Interviewer: The target is a DUF3077 domain-containing protein from Pseudomonas, with this sequence: MKNSTADFTEGHARKLFCVADDVGTEEALTNATEILSSALQTAYQCAEDPVSTQSPVIMALAQLIENAQALVDAVLERDFPTAK

The starting minibinder is: SLLAKLLEKLKESKDPSKKIAIMGLITLAALVANGIEKKDIEEFANQFEEAVYENSDDEELKEYAEFMVEAFEEHEDEEEAIEDIAEYLGIDLN

Here is the predicted structure of the unmutated complex.
């Protein structure tokens, strides 16, 4: 007969250490995505200025930022794949 | 953080040409920070320069875009390229 309670105590400590490292790295990549989204929203707001002559270049830049977001999302999925 | 400083500078900028260039720089810096391959980062810089030349007559913006492409061609270390571009735009990262 074995004591199963002691086994769960070790698993609890391991969970605390793993969460700290993994959360930090994934959180950093998520923060970059949020900052890219903020830049994209800024571009859209600049492009909506009716007196601006730069709306065409700003809209082109917005498309390029969307492409960059896709690259960042791919790295996040590669490095932190979601199990299903 | 570098990206947070750049976003703050974006919101403070009143120069339309510099604002557009800072949005490009934020994107380049985000790609570097996420470990995107240099080839793909250079492709973004090239596409940004092309978009500027095709869609704007702003000579100052063209100069910014060209510098971004050249910075990544001149430096093997992508962080050094980002620092050079920021300095060219007059942004203090300290």
């Amino acid at each position: 007969m074995k004591n199963s309670t002691a086994d769960f105590t070790e698993g609890h400590a391991r969970k605390l250490f793993c969460v700290a490292d993994d959360v930090g790295t994934e959180e950093a990549l998520t923060n970059a995505t949020e900052i890219l989204s903020s830049a994209l929203q800024t571009a859209y707001q600049c492009a909506e200025d009716p007196v601006s002559t730069q709306s065409p270049v700003i809209m082109a830049l917005a498309q390029l930022i969307e492409n960059a977001q896709a690259l960042v999302d791919a790295v996040l999925e590669r490095d932190f794949p979601t199990a299903k | 953080s570098l990206l947070a400083k750049l976003l703050e500078k974006l919101k403070e900028s009143k120069d339309p040409s510099k604002k557009i260039a800072i949005m490009g720089l934020i994107t380049l810096a985000a790609l570097v920070a996420n470990g995107i391959e240099k080839k793909d980062i250079e492709e973004f810089a090239n596409q940004f320069e092309e978009a500027v030349y095709e869609n704007s007559d702003d000579e100052e913006l063209k100069e910014y875009a060209e510098f971004m492409v050249e910075a990544f061609e001149e430096h093997e270390d992508e962080e050094e390229a980002i620092e050079d571009i920021a300095e060219y735009l007059g942004i203090d990262l300290n």

Designer: Every structure and outcome here comes from computer prediction, with no laboratory measurement behind it.

Interviewer: The first step is L10Y, in the binder's first helix, where Leu10 rests against the target's Thr42. What happens?

Designer: It ranks far lower, and the starting design remains the baseline. The prediction finds no reliable bound arrangement, so there are no new contacts to read. A bulky ring with a hydroxyl may simply not fit here.

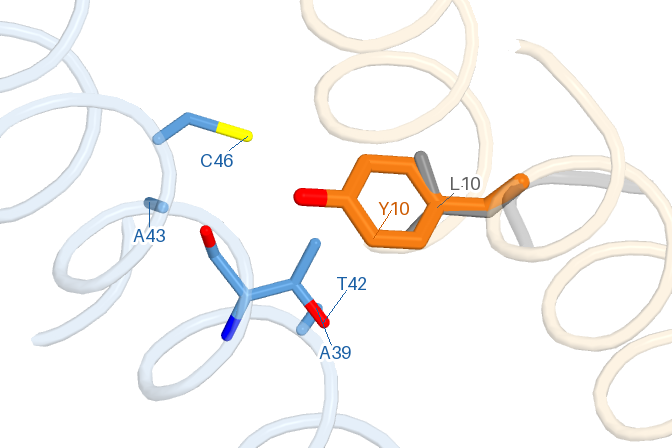
L10Y, laid onto the earlier design's pose near target Ala39, Thr42, Ala43 and Cys46, with the old side chain gray, the new one orange and target residues blue. Each close-up shows one of several predicted models, with close polar atoms joined by dashes; some don't hold up in repeat predictions, and the text doesn't count them.

Interviewer: How about P16E, in the second helix? Pro16 only grazes the target's Gln54.

Designer: It outperforms in silico and becomes the baseline. Glu16 lies against Gln54 and hydrogen-bonds to target Ser52. The likely benefit is a side chain that reaches this target loop better than proline's compact ring.

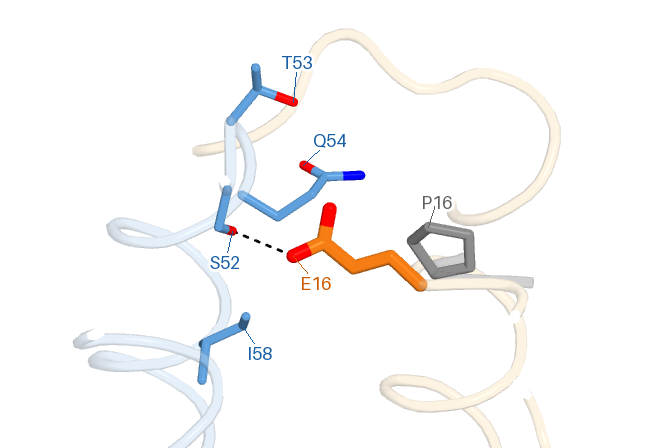
P16E beside target Ser52, Thr53, Gln54 and Ile58.

Interviewer: In the third helix, Asn55 meets the target's Pro56 and Val57. What does N55K do?

Designer: The calculation favors it, so it carries forward. Lys55 keeps those partners and adds target Ala60. Its run of methylene groups probably suits this nonpolar patch better than a short polar amide does.

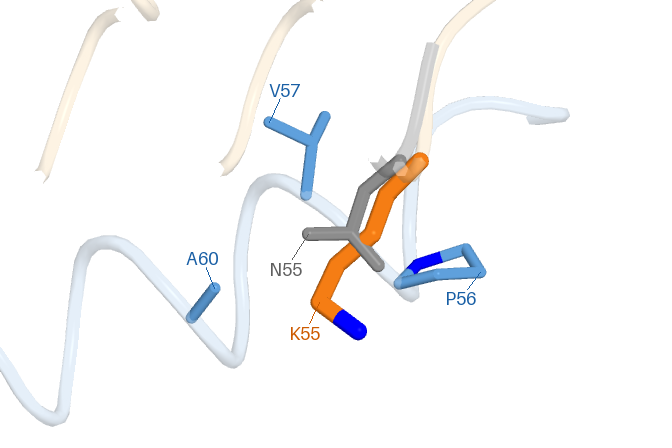
N55K with target Pro56, Val57 and Ala60.

Interviewer: Back in the first helix, Ala4 just brushes the target's Ile35. And with A4E?

Designer: The ranking is about level, and the baseline stays. Glu4 leans on Ile35 and hydrogen-bonds to target Asn31. Perhaps that bond is exposed enough that water would serve equally well.

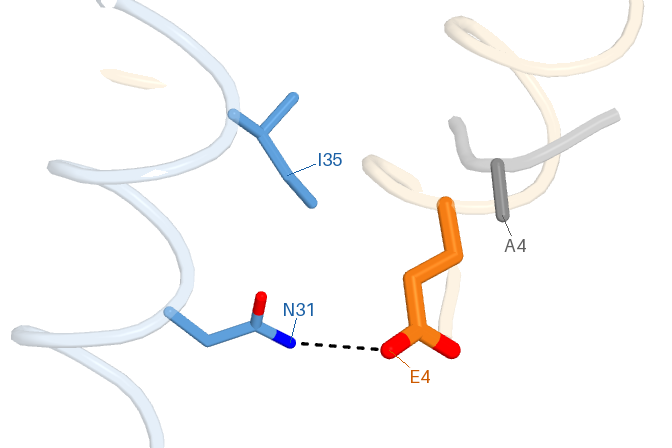
A4E near target Asn31 and Ile35.

Interviewer: Next comes A4V+L31I. Ala4 skims target Ile35, while Leu31, in the second helix, sits against target Ala68 and Leu71.

Designer: The pair underperforms in silico and is dropped. Val4 still only skims Ile35, and Ile31 keeps Ala68 but loses Leu71. Binder Thr27 gains target Ile65, while binder Leu7 and Ile26 lose Ile35 and Ala39, respectively. Branching near the backbone may shorten position 31's reach, though neither swap is tested alone.

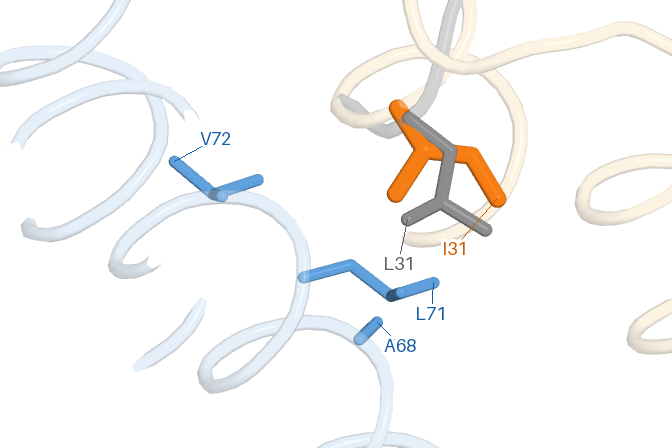
L31I with target Ala68, Leu71 and Val72.

Interviewer: What about A4R by itself, at that same light contact with Ile35?

Designer: It makes no clear difference and is not kept. Arg4 merely brushes target Asn31, Glu34 and Ile35, while the binder's Ile26 and Leu61 slip off target Ala39 and Val57. With either charge tolerated, position 4 looks peripheral.

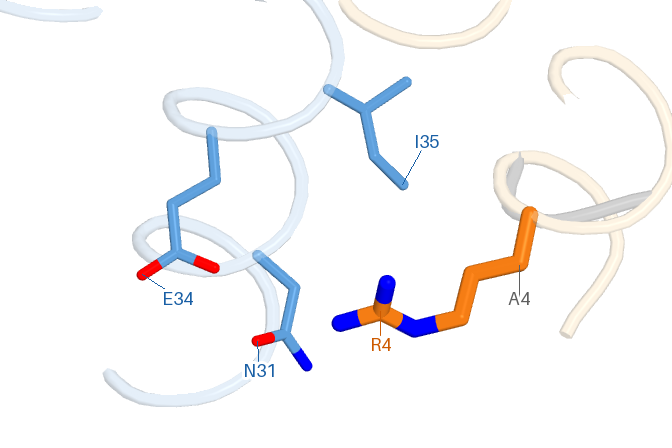
A4R near target Asn31, Glu34 and Ile35, with the old binder laid onto the new pose.

Interviewer: Asn34, toward the end of the second helix, touches the target's Val72. How does N34A fare?

Designer: It ranks higher and joins the baseline. Ala34 still touches Val72, and binder Ile26 loses target Ala39, so added contact is not the explanation. Plausibly, a methyl group suits valine better than an amide does, and alanine also tends to stabilize helices.

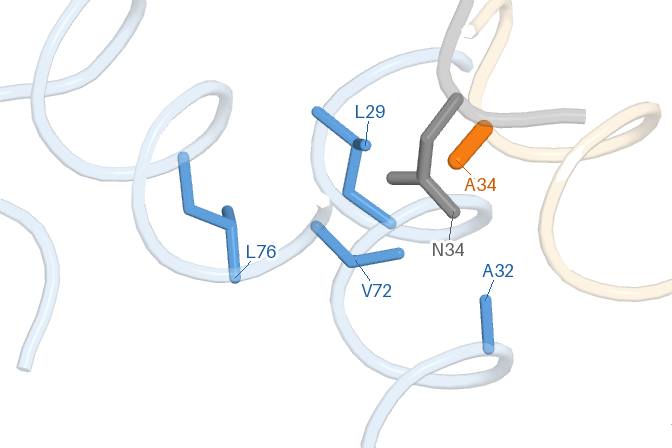
N34A among target Leu29, Ala32, Val72 and Leu76.

Interviewer: Now K55F+S56Y. Lys55 covers target Pro56, Val57 and Ala60, and Ser56, in the following loop, touches Val57 and hydrogen-bonds to target Gln54.

Designer: That combination is disfavored by the calculation, so both are discarded. The rings retain all those contacts, and Tyr56 also lies against Gln54. The contacts don't explain the decline, and I can't assign it to either swap.

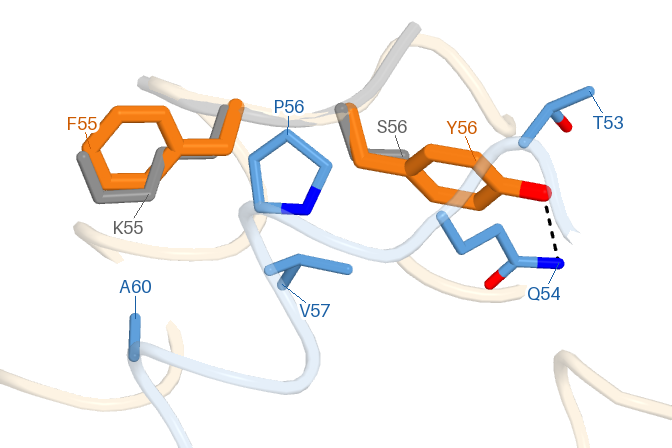
K55F+S56Y with target Thr53, Gln54, Pro56, Val57 and Ala60.

Interviewer: Met23, in the second helix, spans the target's Thr42, Ala43 and Leu61. What comes of M23Q?

Designer: It ranks lower, and methionine stays. Gln23 holds Ala43 and Leu61 but loses Thr42, and binder Leu7 comes away from target Ile35. Glutamine is similar in length, but its amide probably pays a price for leaving water to enter a mostly nonpolar site.

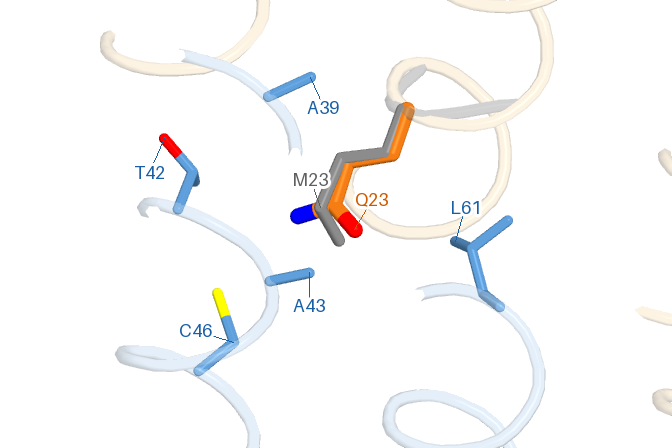
M23Q among target Ala39, Thr42, Ala43, Cys46 and Leu61.

Interviewer: Returning to Leu10 and its contact with target Thr42, what about L10F?

Designer: It underperforms in silico, leaving the baseline intact. Phe10 still meets Thr42, but binder Leu7 loses target Ile35 and Ser38. Since tyrosine also ranks lower, I infer that a ring here crowds the first helix out of position.

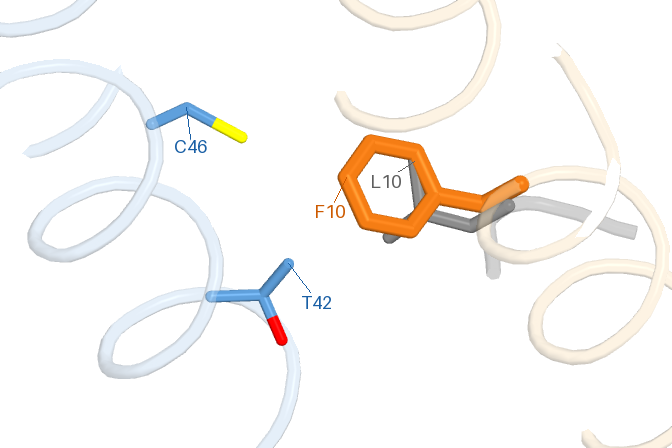
L10F beside target Thr42 and Cys46.

Interviewer: Then F48Q+L61F. Phe48, in the third helix, contacts the target's Leu61, and the binder's own Leu61, in the fourth, contacts target Val57.

Designer: The calculation disfavors the pair, and it is set aside. Gln48 touches target Leu61 and Leu64, while Phe61 shifts to target Gln54. Binder residues 10, 16 and 19 gain contacts, but Met23 loses target Leu61, Thr27 loses target Leu36, and Asp58 loses its hydrogen bond to Gln54. Central packing seems disturbed, and either swap could be responsible.

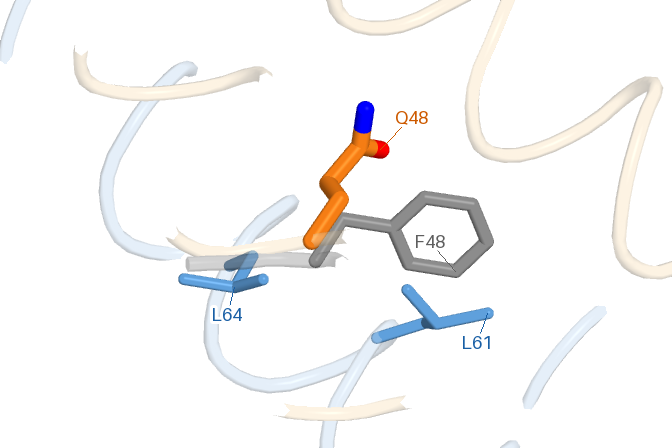
F48Q with target Leu61 and Leu64.

Interviewer: What about A4R+A33I? Ala4 grazes target Ile35, and Ala33, in the second helix, grazes target Ala28.

Designer: Together they outperform in silico and form the new baseline. Ile33 settles against target Phe17, Arg4 only skims target Asn31 and Ile35, and binder Asp58 loses its bond to Gln54. Because A4R alone is neutral on an earlier baseline, the likelier source is isoleucine's nonpolar bulk meeting the aromatic ring.

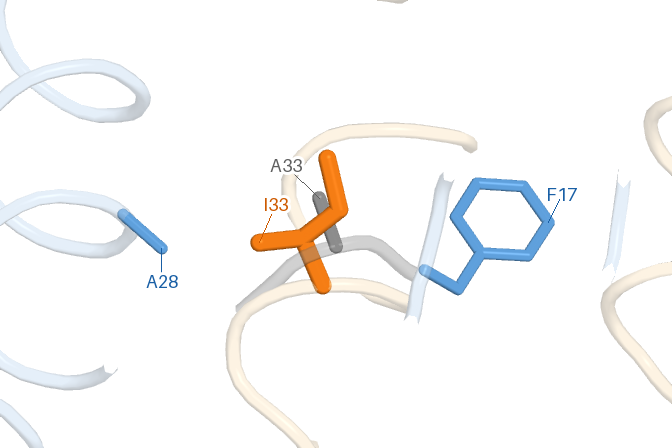
A33I near target Phe17 and Ala28.

Interviewer: In the third helix, Phe44 rests on target Leu64, and Phe48 on target Leu61. How does F44W+F48L compare?

Designer: It comes out roughly even, so both phenylalanines stay. Trp44 covers target Leu61, Leu64 and Ala68 and hydrogen-bonds to Leu64's backbone, while Leu48 touches Leu61 and Leu64. Binder residues 16, 17 and 20 gain contacts, and Val52 loses target Val57. This patch may accept several hydrophobic shapes, or the swaps may offset each other.

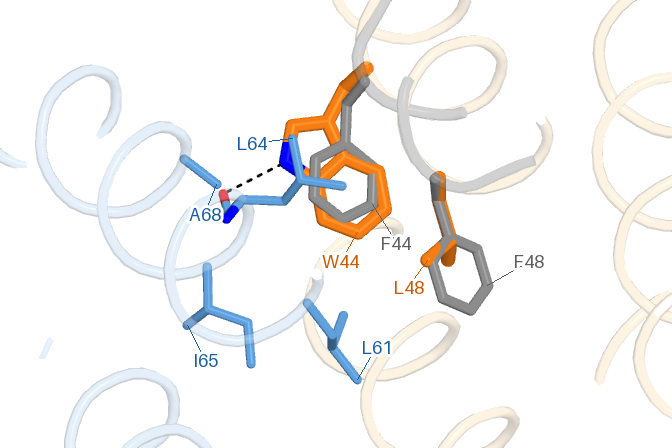
F44W+F48L with target Leu61, Leu64, Ile65 and Ala68.

Interviewer: Leu3, early in the first helix, nestles against target Ala32 and Ile35. What does L3Y bring?

Designer: It brings a lower rank and is left behind. Tyr3 keeps Ile35 but trades Ala32 for target Asn31. The second helix picks up contacts through residues 26, 30 and 33, yet its Leu31 loses target Leu71. Leucine probably fits beside the small Ala32 in a way the ring cannot.

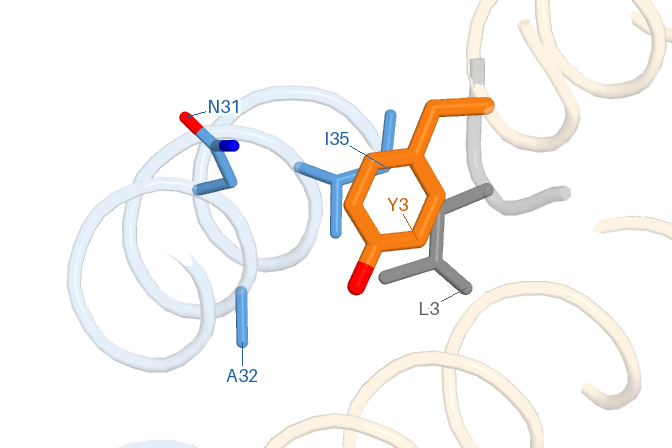
L3Y near target Asn31, Ala32 and Ile35.

Interviewer: Glu16 hydrogen-bonds to target Ser52 and lies along target Gln54. What happens with E16I?

Designer: The ranking hardly moves, and glutamate stays. Ile16 gives up that bond and contacts target Cys46, Gln54 and Ile58. Binder Lys19 also reaches Cys46, and Asp58 regains its bond to Gln54. Nonpolar contact apparently can stand in for the Ser52 bond.

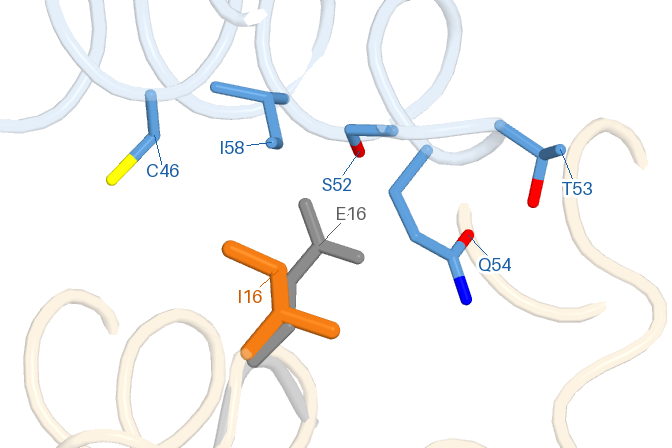
E16I among target Cys46, Ser52, Thr53, Gln54 and Ile58.

Interviewer: And K55L, where lysine lies across target Pro56, Val57 and Ala60?

Designer: It is effectively a tie, so the baseline is unchanged. Leu55 touches Pro56 and Val57 without reaching Ala60. That suggests aliphatic surface matters more here than the positive charge or the Ala60 contact.

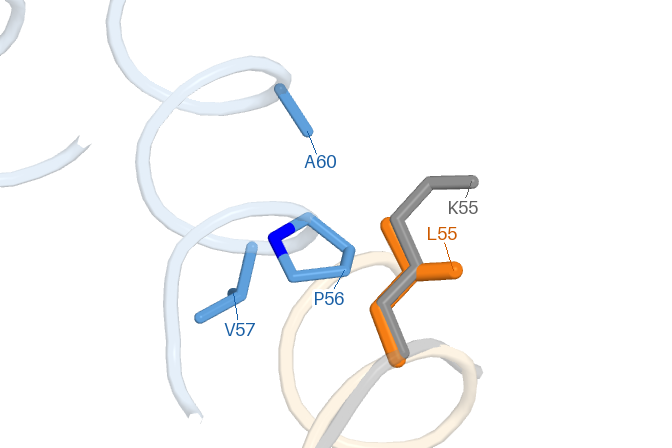
K55L with target Pro56, Val57 and Ala60.

Interviewer: Take L3Q+I33L. Leu3 meets target Ala32 and Ile35, and Ile33 meets target Phe17.

Designer: This variant is disfavored by the calculation and goes no further. Gln3 retains only Ile35, and Leu33 contacts target Ala28 instead of Phe17. Each swap gives up a nonpolar partner, so either or both could account for it.

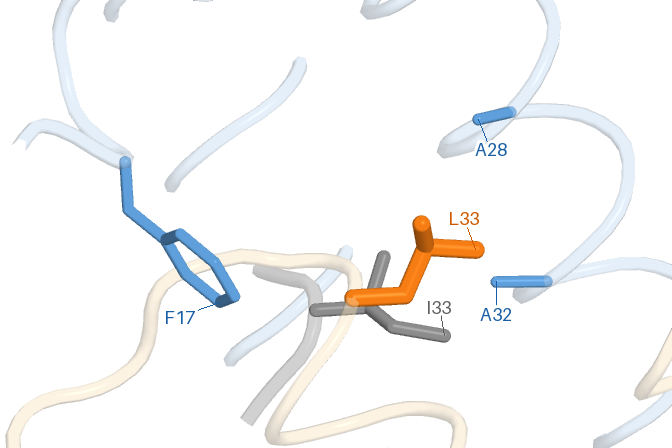
I33L near target Phe17, Ala28 and Ala32.

Interviewer: What of M23V+I82M? Met23 bridges target Thr42, Ala43 and Leu61, and Ile82, in the fifth helix, touches target Phe17.

Designer: It underperforms by a large margin in silico and is not adopted. Val23 contacts target Leu61 and Ile65 but loses Thr42 and Ala43, and Met82 has no consistent partner. Binder Ile33 loses Phe17 and Leu31 loses target Leu71, although Thr27 and Asp58 gain contacts. Loosening the center and the Phe17 patch together is a plausible cause, but the swaps can't be separated.

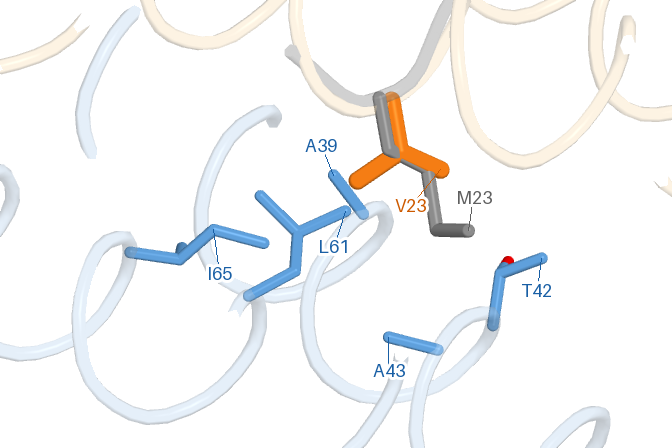
M23V among target Ala39, Thr42, Ala43, Leu61 and Ile65.

Interviewer: Which design is best overall?

Designer: The one carrying A4R+P16E+A33I+N34A+N55K. It ranks far higher than the start, with a confidently predicted interface: SLLRKLLEKLKESKDESKKIAIMGLITLAALVIAGIEKKDIEEFANQFEEAVYEKSDDEELKEYAEFMVEAFEEHEDEEEAIEDIAEYLGIDLN

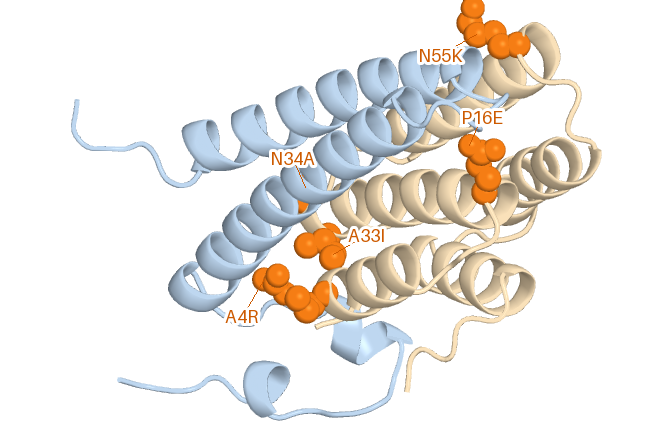
The final complex, with the target pale blue, the binder pale orange and side chains that differ from the start as orange spheres.

Interviewer: So what does this target want from a binder?

Designer: The predictions favor well-fitted nonpolar side chains along its helices. That means leucine at binder positions 3, 7 and 10, facing the target from Ala32 to Thr42, and a long, flexible methionine at 23, reaching Thr42, Ala43 and Leu61. Binder Leu31, Phe44 and Phe48 cover the target stretch from Leu61 to Leu71, with a small alanine at 34 against Val72. Target Phe17 is best met by isoleucine at 33, alongside binder Leu2, Val32, Glu79 and Ile82.

The edges allow more choice. Glutamate or isoleucine serves at binder position 16, lysine or leucine at 55, and position 4 accepts either charge. The predictions argue against aromatic rings at 3 and 10 and a polar amide at 23. Shortening residue 23 or losing the Phe17 contacts also looks risky, though that evidence comes from paired swaps. Extra contacts or hydrogen bonds alone do not ensure stronger predicted binding.